# A nanobody against a bacterial four helix bundle protein

The binder covered a helical surface of a bacterial four helix bundle protein, where a run of acidic side chains lay beside a patch of nonpolar ones. It was a nanobody (VHH), and it met this surface with its three CDR loops and part of its framework. Nothing was measured in the laboratory: all structures and binding effects were computed predictions.

Target sequence: MDEQQFQQRTKALALRVIRMADALPPRLAARVIGRQIVRSATSVAANYRAACRARARPRAMAHKLDIVLEEADETLFWLDMIVDAGLLPKERLTDLRREANEIVAMTVSSLHTLRTRLKG

Starting nanobody: QVQLVESGGGLVQAGGSLRLSCAASGFIFSRVIMAWYRQAPGKEREWVAAILSRSGSTRYADSVKGRFTISRDNAKNTVYLQMNSLKPEDTAVYYCNVLVMPSSKYSEYYWGQGTQVTVSA

Structure prediction before any mutation:
Amino acid sequence: MDEQQFQQRTKALALRVIRMADALPPRLAARVIGRQIVRSATSVAANYRAACRARARPRAMAHKLDIVLEEADETLFWLDMIVDAGLLPKERLTDLRREANEIVAMTVSSLHTLRTRLKG
Amino acid sequence: QVQLVESGGGLVQAGGSLRLSCAASGFIFSRVIMAWYRQAPGKEREWVAAILSRSGSTRYADSVKGRFTISRDNAKNTVYLQMNSLKPEDTAVYYCNVLVMPSSKYSEYYWGQGTQVTVSA
Repeated sequence: MDEQQFQQRTKALALRVIRMADALPPRLAARVIGRQIVRSATSVAANYRAACRARARPRAMAHKLDIVLEEADETLFWLDMIVDAGLLPKERLTDLRREANEIVAMTVSSLHTLRTRLKG
Repeated sequence: QVQLVESGGGLVQAGGSLRLSCAASGFIFSRVIMAWYRQAPGKEREWVAAILSRSGSTRYADSVKGRFTISRDNAKNTVYLQMNSLKPEDTAVYYCNVLVMPSSKYSEYYWGQGTQVTVSA
């Protein structure tokens, strides 16, 4: 997967999270959790773009990818919380959770590759 | 002072199982993403598995998917690698490390001695 394709996937994830957050029920818990997951998912996209802009500076790129991974992890956590709190049925979030997991997997692979090159 | 101590390696026949442990200290263990790596003789160190800190989600290299399981015990500051259906190709020194640390330090600076896993045909 090239960087342009992954940038588009992280942005698409953020937009899908925004649409999902707009579908949450009008309850206090939904408003609080919705704000948190929108923040984390949009941060994934923004920081991946920043990582791409830092590709000539491997240590800076690795730092941005660290943030991408932390924010994708948080996005997964809030997806699980939305289901566990009964705010949306699990079936509505299966594909979104799958995509967030794939973004995590690709970010882990990218970090490993980059850190192997920095070793030495 | 980050310290990572791997243990549980040994000699095992192909098809066998081993469980590796990694005792960690010098950081807030529950907040970091942990990973296992391995290095075979004459090869570069490669990533094997990772476990996320918030969601607890796990990830695996394709070469070990379905055979290895990473887990963590935050109360004991320990990460584990359960290795089943071992193959001679799994022979390597195994290391744990921090994949992502909140303080922005590179995890490659905290390598321990590792634990040798040898899988005989």

Residues are numbered sequentially along each chain, without an antibody numbering scheme. Each step was made on the current lead, the best design up to that point, and compared with it.

## CDR2 and the acidic helix

In step 1, S55T made for a far worse predicted binder. The binder's Ser55 had hydrogen bonded to target Asp73 through backbone and side chain while resting against target Leu76. With threonine, the nanobody could not be placed reliably. Threonine keeps the hydroxyl, so its extra methyl group may have crowded a closely fitted turn.

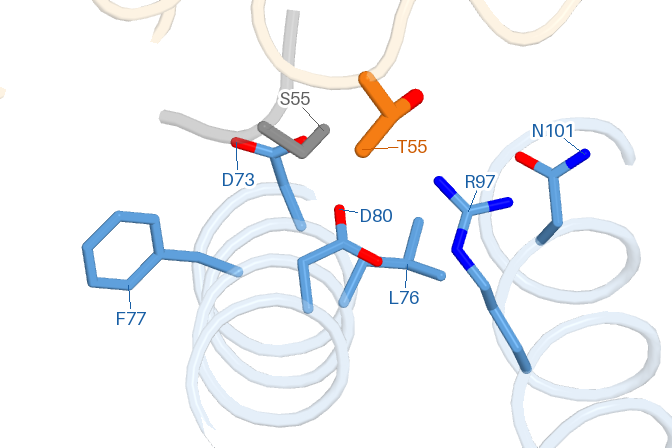
S55T, with the old side chain in gray, the new one in orange and target residues including Asp73, Leu76 and Phe77 in blue. Each close-up shows one of several predicted models, with close polar atoms joined by dashes; the discussion ignores those that don't recur across predictions.

When R54S and S57Y were applied in step 2, binding was predicted to weaken sharply. Binder Arg54 had lain against target Asp73 and formed a salt bridge with Glu74, and binder Ser57 had hydrogen bonded to target Asn101. No dependable complex emerged. The lost charge, the added ring or both could have been responsible.

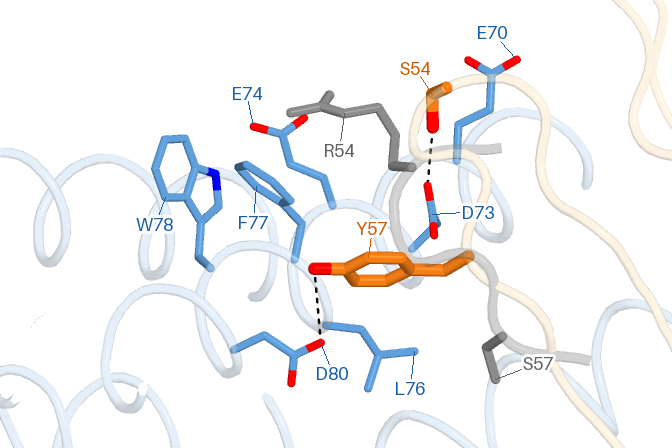
R54S and S57Y, with target residues including Asp73, Glu74, Leu76 and Phe77.

For S53K with R54L, in step 3, the predicted change in binding was an increase. Ser53 had hydrogen bonded to target Asp73; Lys53 kept the backbone bond and traded the side-chain bond for a salt bridge with target Glu70. Leu54 gave up arginine's salt bridge to target Glu74 but added contact with the Phe77 ring, and binder Leu52 picked up target Leu69. The loop plausibly benefited from keeping a charge pair while covering more nonpolar surface, although neither mutation was tested alone. Both entered the current lead.

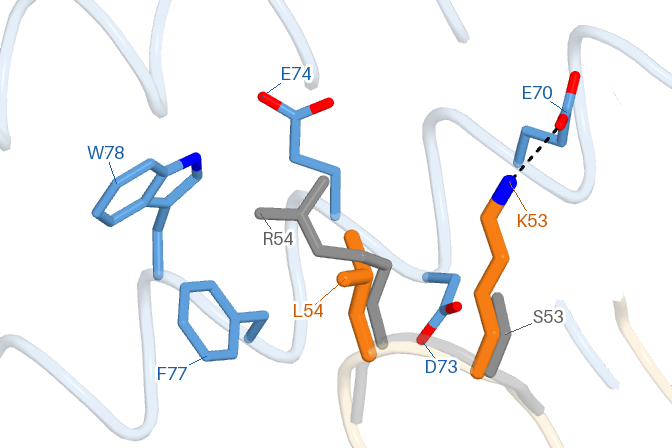
S53K and R54L, with target Glu70, Asp73, Glu74, Phe77 and Trp78.

## CDR1, CDR3 and the CDR2 turn

In step 4, I33N with M101L weakened predicted binding. Ile33 had sat against target Leu69, whereas Asn33 only grazed Leu69 and Asp73. Leu101 reached target Leu111, where methionine had found no steady partner. Elsewhere, binder Lys53 lost its backbone bond to target Asp73, and binder Val100 left target Glu70. A polar amide probably suited Leu69 poorly, but the two mutations could not be separated.

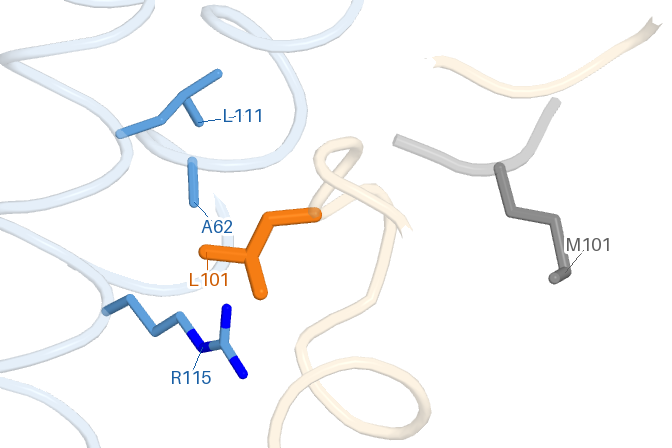
M101L with target Ala62, Leu111 and Arg115, the old binder overlaid on the new pose.

Against the current lead, Y106G in step 5 likely lost on binding, by a wide margin. Tyr106 had only brushed target Arg59, Ala62, His63, Asp66 and Arg115, yet the glycine variant had no convincing bound position. Such light contacts did not explain so large a loss; the tyrosine may have helped shape CDR3.

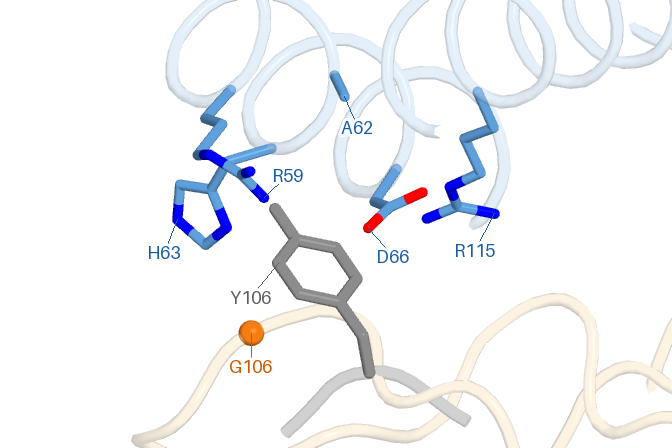
Y106G overlaid on the earlier design's pose, with target Arg59, Ala62, His63, Asp66 and Arg115.

In step 6, I28T and M101L together made for a much poorer binder in the prediction. Neither Ile28 nor Met101 had touched the target consistently, and the variant could not be positioned with confidence. The contacts offered no explanation.

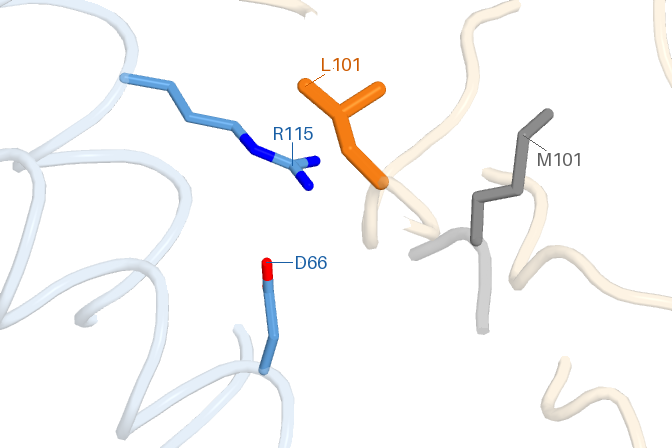
M101L, with target Asp66 and Arg115.

With G56N applied in step 7, binding was expected to stay about the same. Gly56 had just skimmed target Asp73, and Asn56 made no lasting contact, which suggested room for a side chain but no partner for this one. The mutation was not kept.

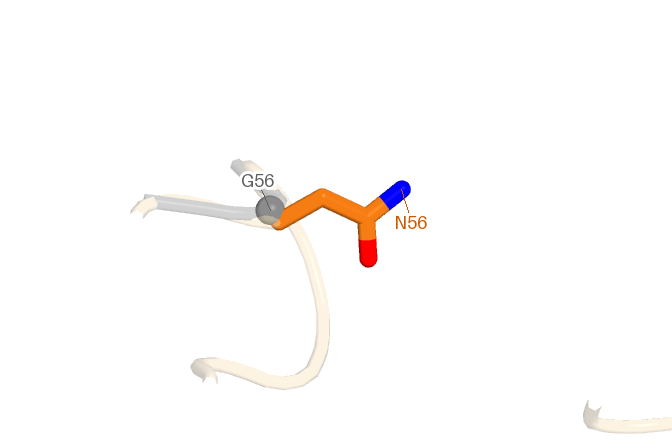
G56N, with no target residue close enough to be drawn.

For S55T with Y106G, in step 8, the computed change in binding was a large decrease. Ser55 had bonded to target Asp73 and nestled against Leu76 and Phe77, while Tyr106 had made only glancing contacts. No reliable complex formed, just as with each mutation alone.

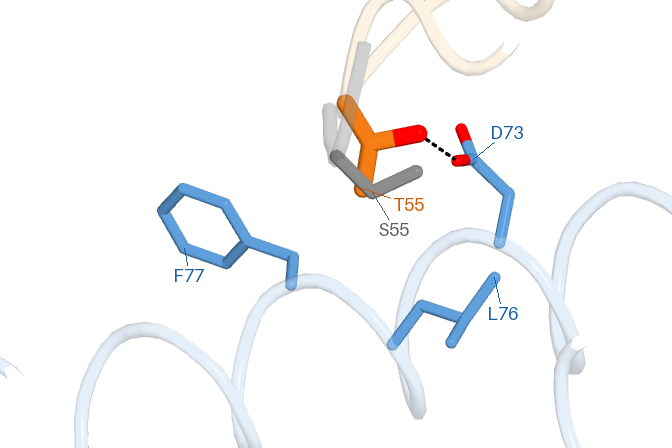
S55T, with target Asp73, Leu76 and Phe77.

In step 9, S103G improved predicted binding. Neither serine nor glycine at this CDR3 position held a steady contact with the target, so the contacts did not account for the gain. Glycine may have let the loop adopt a more comfortable backbone shape. It joined S53K and R54L in the current lead.

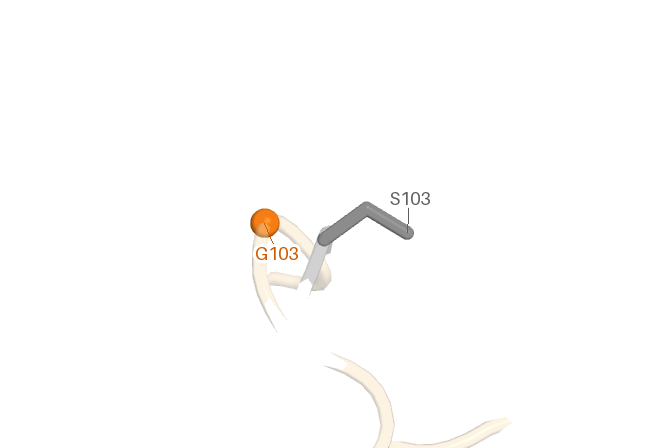
S103G, with no target residue near enough to be shown.

Against that lead, I33N with Y106G in step 10 likely lost heavily on binding. Asn33 only grazed target Leu69, which isoleucine had covered, and Gly106 lost the contact that tyrosine by then made with target Arg59. As in step 4, the backbone bond from binder Lys53 to target Asp73 disappeared, along with binder Val100's contact with target Glu70, hinting that Ile33 helped seat the neighbouring loops. New hydrogen bonds from binder Tyr37 to target Arg115 and from binder Arg59 to target Asn101 did not compensate.

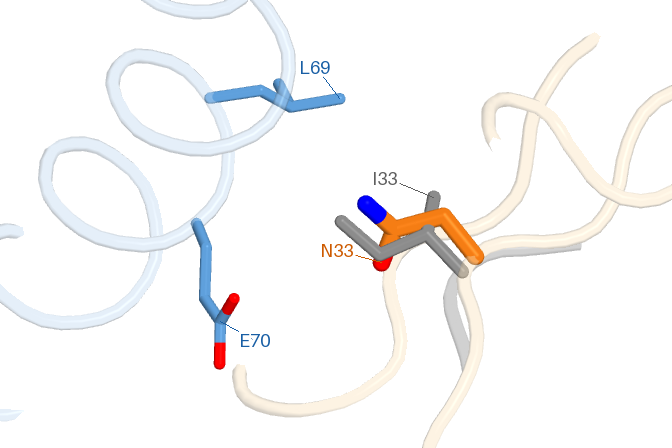
I33N, with target Leu69 and Glu70.

In step 11, I28T with Y106G made for a worse modelled binder. Position 28 had no steady target contact before or after, and glycine again removed the ring that had rested on target Arg59. The loss was milder than for Y106G alone, but both the lead and position 28 differed, leaving the reason open.

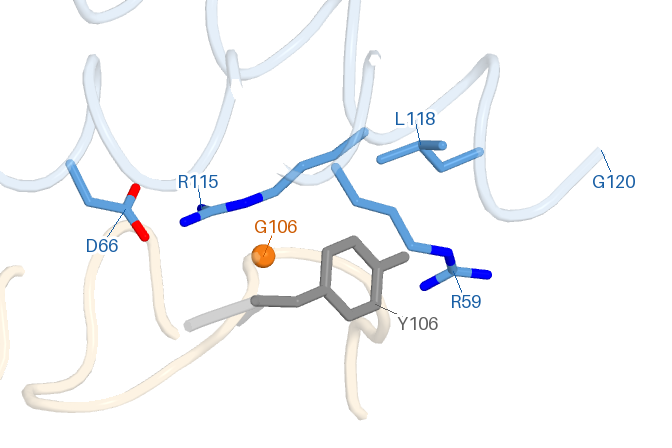
Y106G, with target residues including Arg59, Asp66 and Arg115.

## The nonpolar patch and its rim

When L99Y and V100R were applied in step 12, binding was expected to weaken. Leu99 had touched target Leu69 and Val108; Tyr99 kept Leu69 and the backbone bond to target Arg115 but exchanged Val108 for Leu111. Val100 had lain against target Asp66, Leu69 and Glu70; Arg100 kept Asp66 and formed a salt bridge with Glu70 but left Leu69. The new charge pair apparently did not repay the loss of close aliphatic packing.

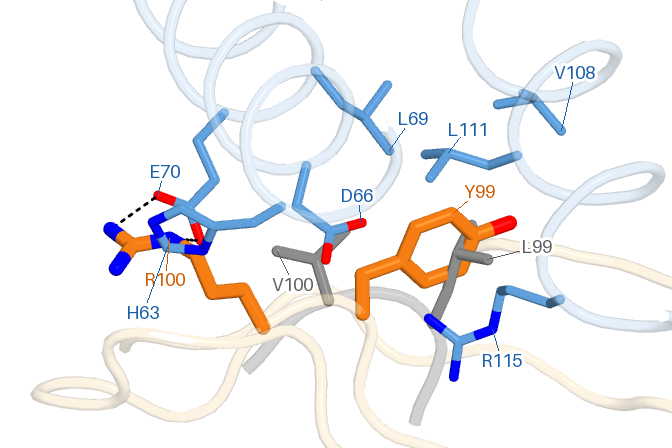
L99Y and V100R, with target residues including Asp66, Leu69, Glu70, Val108 and Leu111.

For the binder mutation R59S, in step 13, the predicted change in binding was a large increase. Arginine had leaned on target Val104 and Ala105, while serine touched only Ala105. Around it, binder Trp47 gained target Ala105, binder Ala50 reached target Val108, and binder Arg45 formed a backbone hydrogen bond with target His112. In exchange, binder Leu52, Leu54 and Ser57 lost, respectively, packing against target Leu69, packing against Asp73 and the hydrogen bond to Asn101. Removing a long, charged side chain probably let the framework settle onto the nonpolar patch. R59S was carried into the current lead.

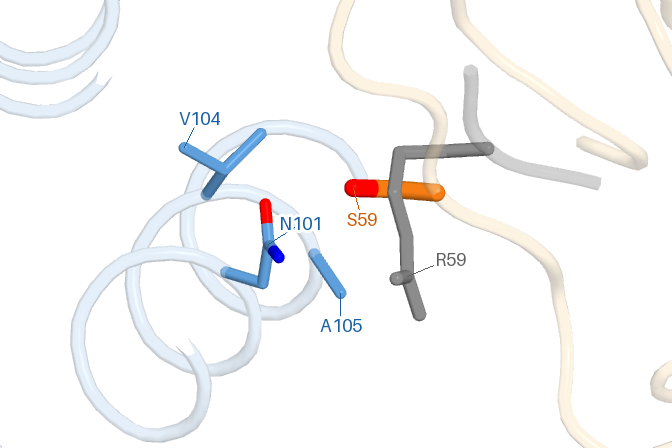
R59S, with target Asn101, Val104 and Ala105.

In step 14, L52N with L99N greatly weakened predicted binding. Leu52 had contacted target Asp73 and Val104, and Leu99 had spanned target Leu69 and Val108. The variant yielded no trustworthy complex. Asparagine is close to leucine in size but costly to bury without hydrogen-bond partners, so polarity at either site or both was the likely cause.

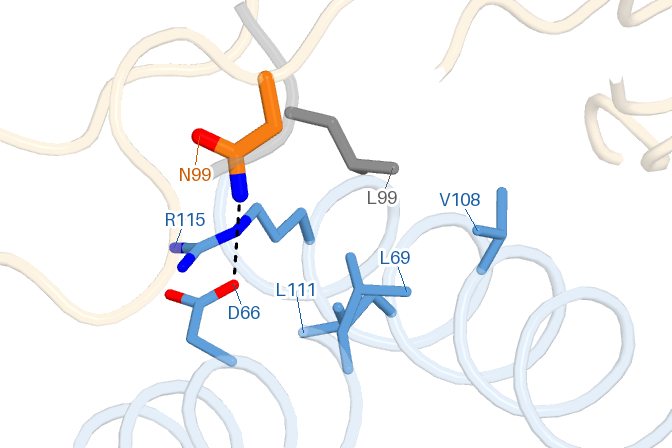
L99N, with target residues including Leu69, Val108 and Arg115.

Against the current lead, S57I with Y106G in step 15 likely fell far behind on binding. Ser57 had by then found a hydrogen bond to target Arg97, which an isoleucine side chain cannot make, and Tyr106 had no steady contact. The variant's placement was uncertain. Because Y106G had been damaging alone, the loss could not be assigned to S57I.

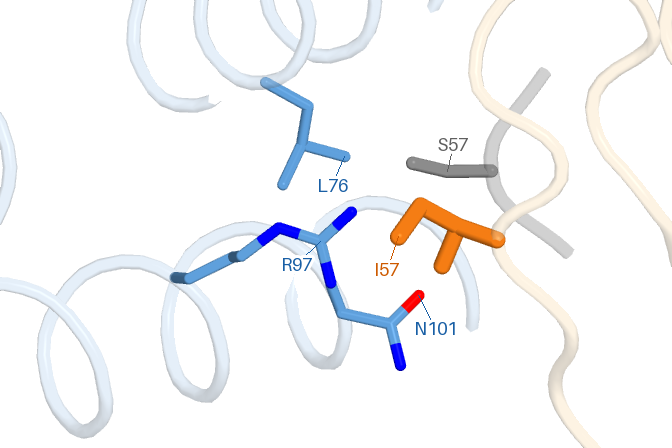
S57I, with target Leu76, Arg97 and Asn101.

In step 16, S59F made for a worse predicted binder. Phenylalanine lay against target Asn101 and Val104 in place of serine's contact with Ala105. Binder Tyr106 regained target Arg59, and binder Ser107 gained packing and a hydrogen bond with target Arg115, without offsetting the change. Since arginine and phenylalanine both trailed serine, bulk at position 59 seemed a better explanation than charge alone.

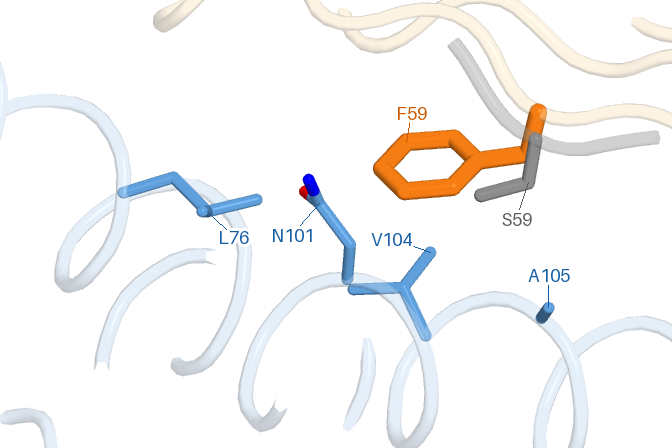
S59F, with target Leu76, Asn101, Val104 and Ala105.

## The whole interface

The best design came from step 13 and carried S53K, R54L, R59S and S103G. It was predicted to bind far better than the starting nanobody, with a confidently modelled interface.

Final nanobody: QVQLVESGGGLVQAGGSLRLSCAASGFIFSRVIMAWYRQAPGKEREWVAAILKLSGSTSYADSVKGRFTISRDNAKNTVYLQMNSLKPEDTAVYYCNVLVMPGSKYSEYYWGQGTQVTVSA

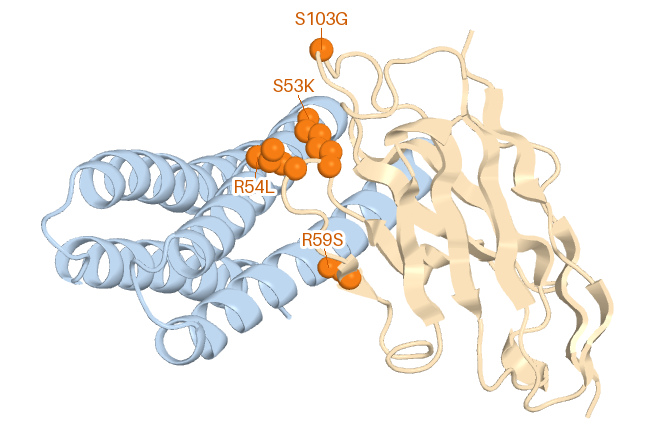
The final complex, with the target in pale blue, the binder in pale orange and the side chains that differ from the start as orange spheres.

Along the acidic helix, the predictions favored a CDR2 turn with backbone hydrogen bonds from positions 53 to 55 to target Asp73. Its preferred side chains were lysine at 53, facing target Glu70, together with leucine at 54, against target Phe77, and a small serine at 55. Over target Leu69, Val104 and Val108, they favored keeping the binder's aliphatic Ile33, Leu52, Leu99 and Val100, although these were only changed in paired mutations. They also favored glycine at 103 and a small residue at 59, with framework Trp47 against target Ala105 and Val108, and framework Tyr37 and Arg45 meeting target His112.

The changes to avoid, by the same predictions, were threonine at 55, bulk at 59, polar or oversized replacements in the aliphatic group, and glycine in place of Tyr106, even where that tyrosine made little contact with the target.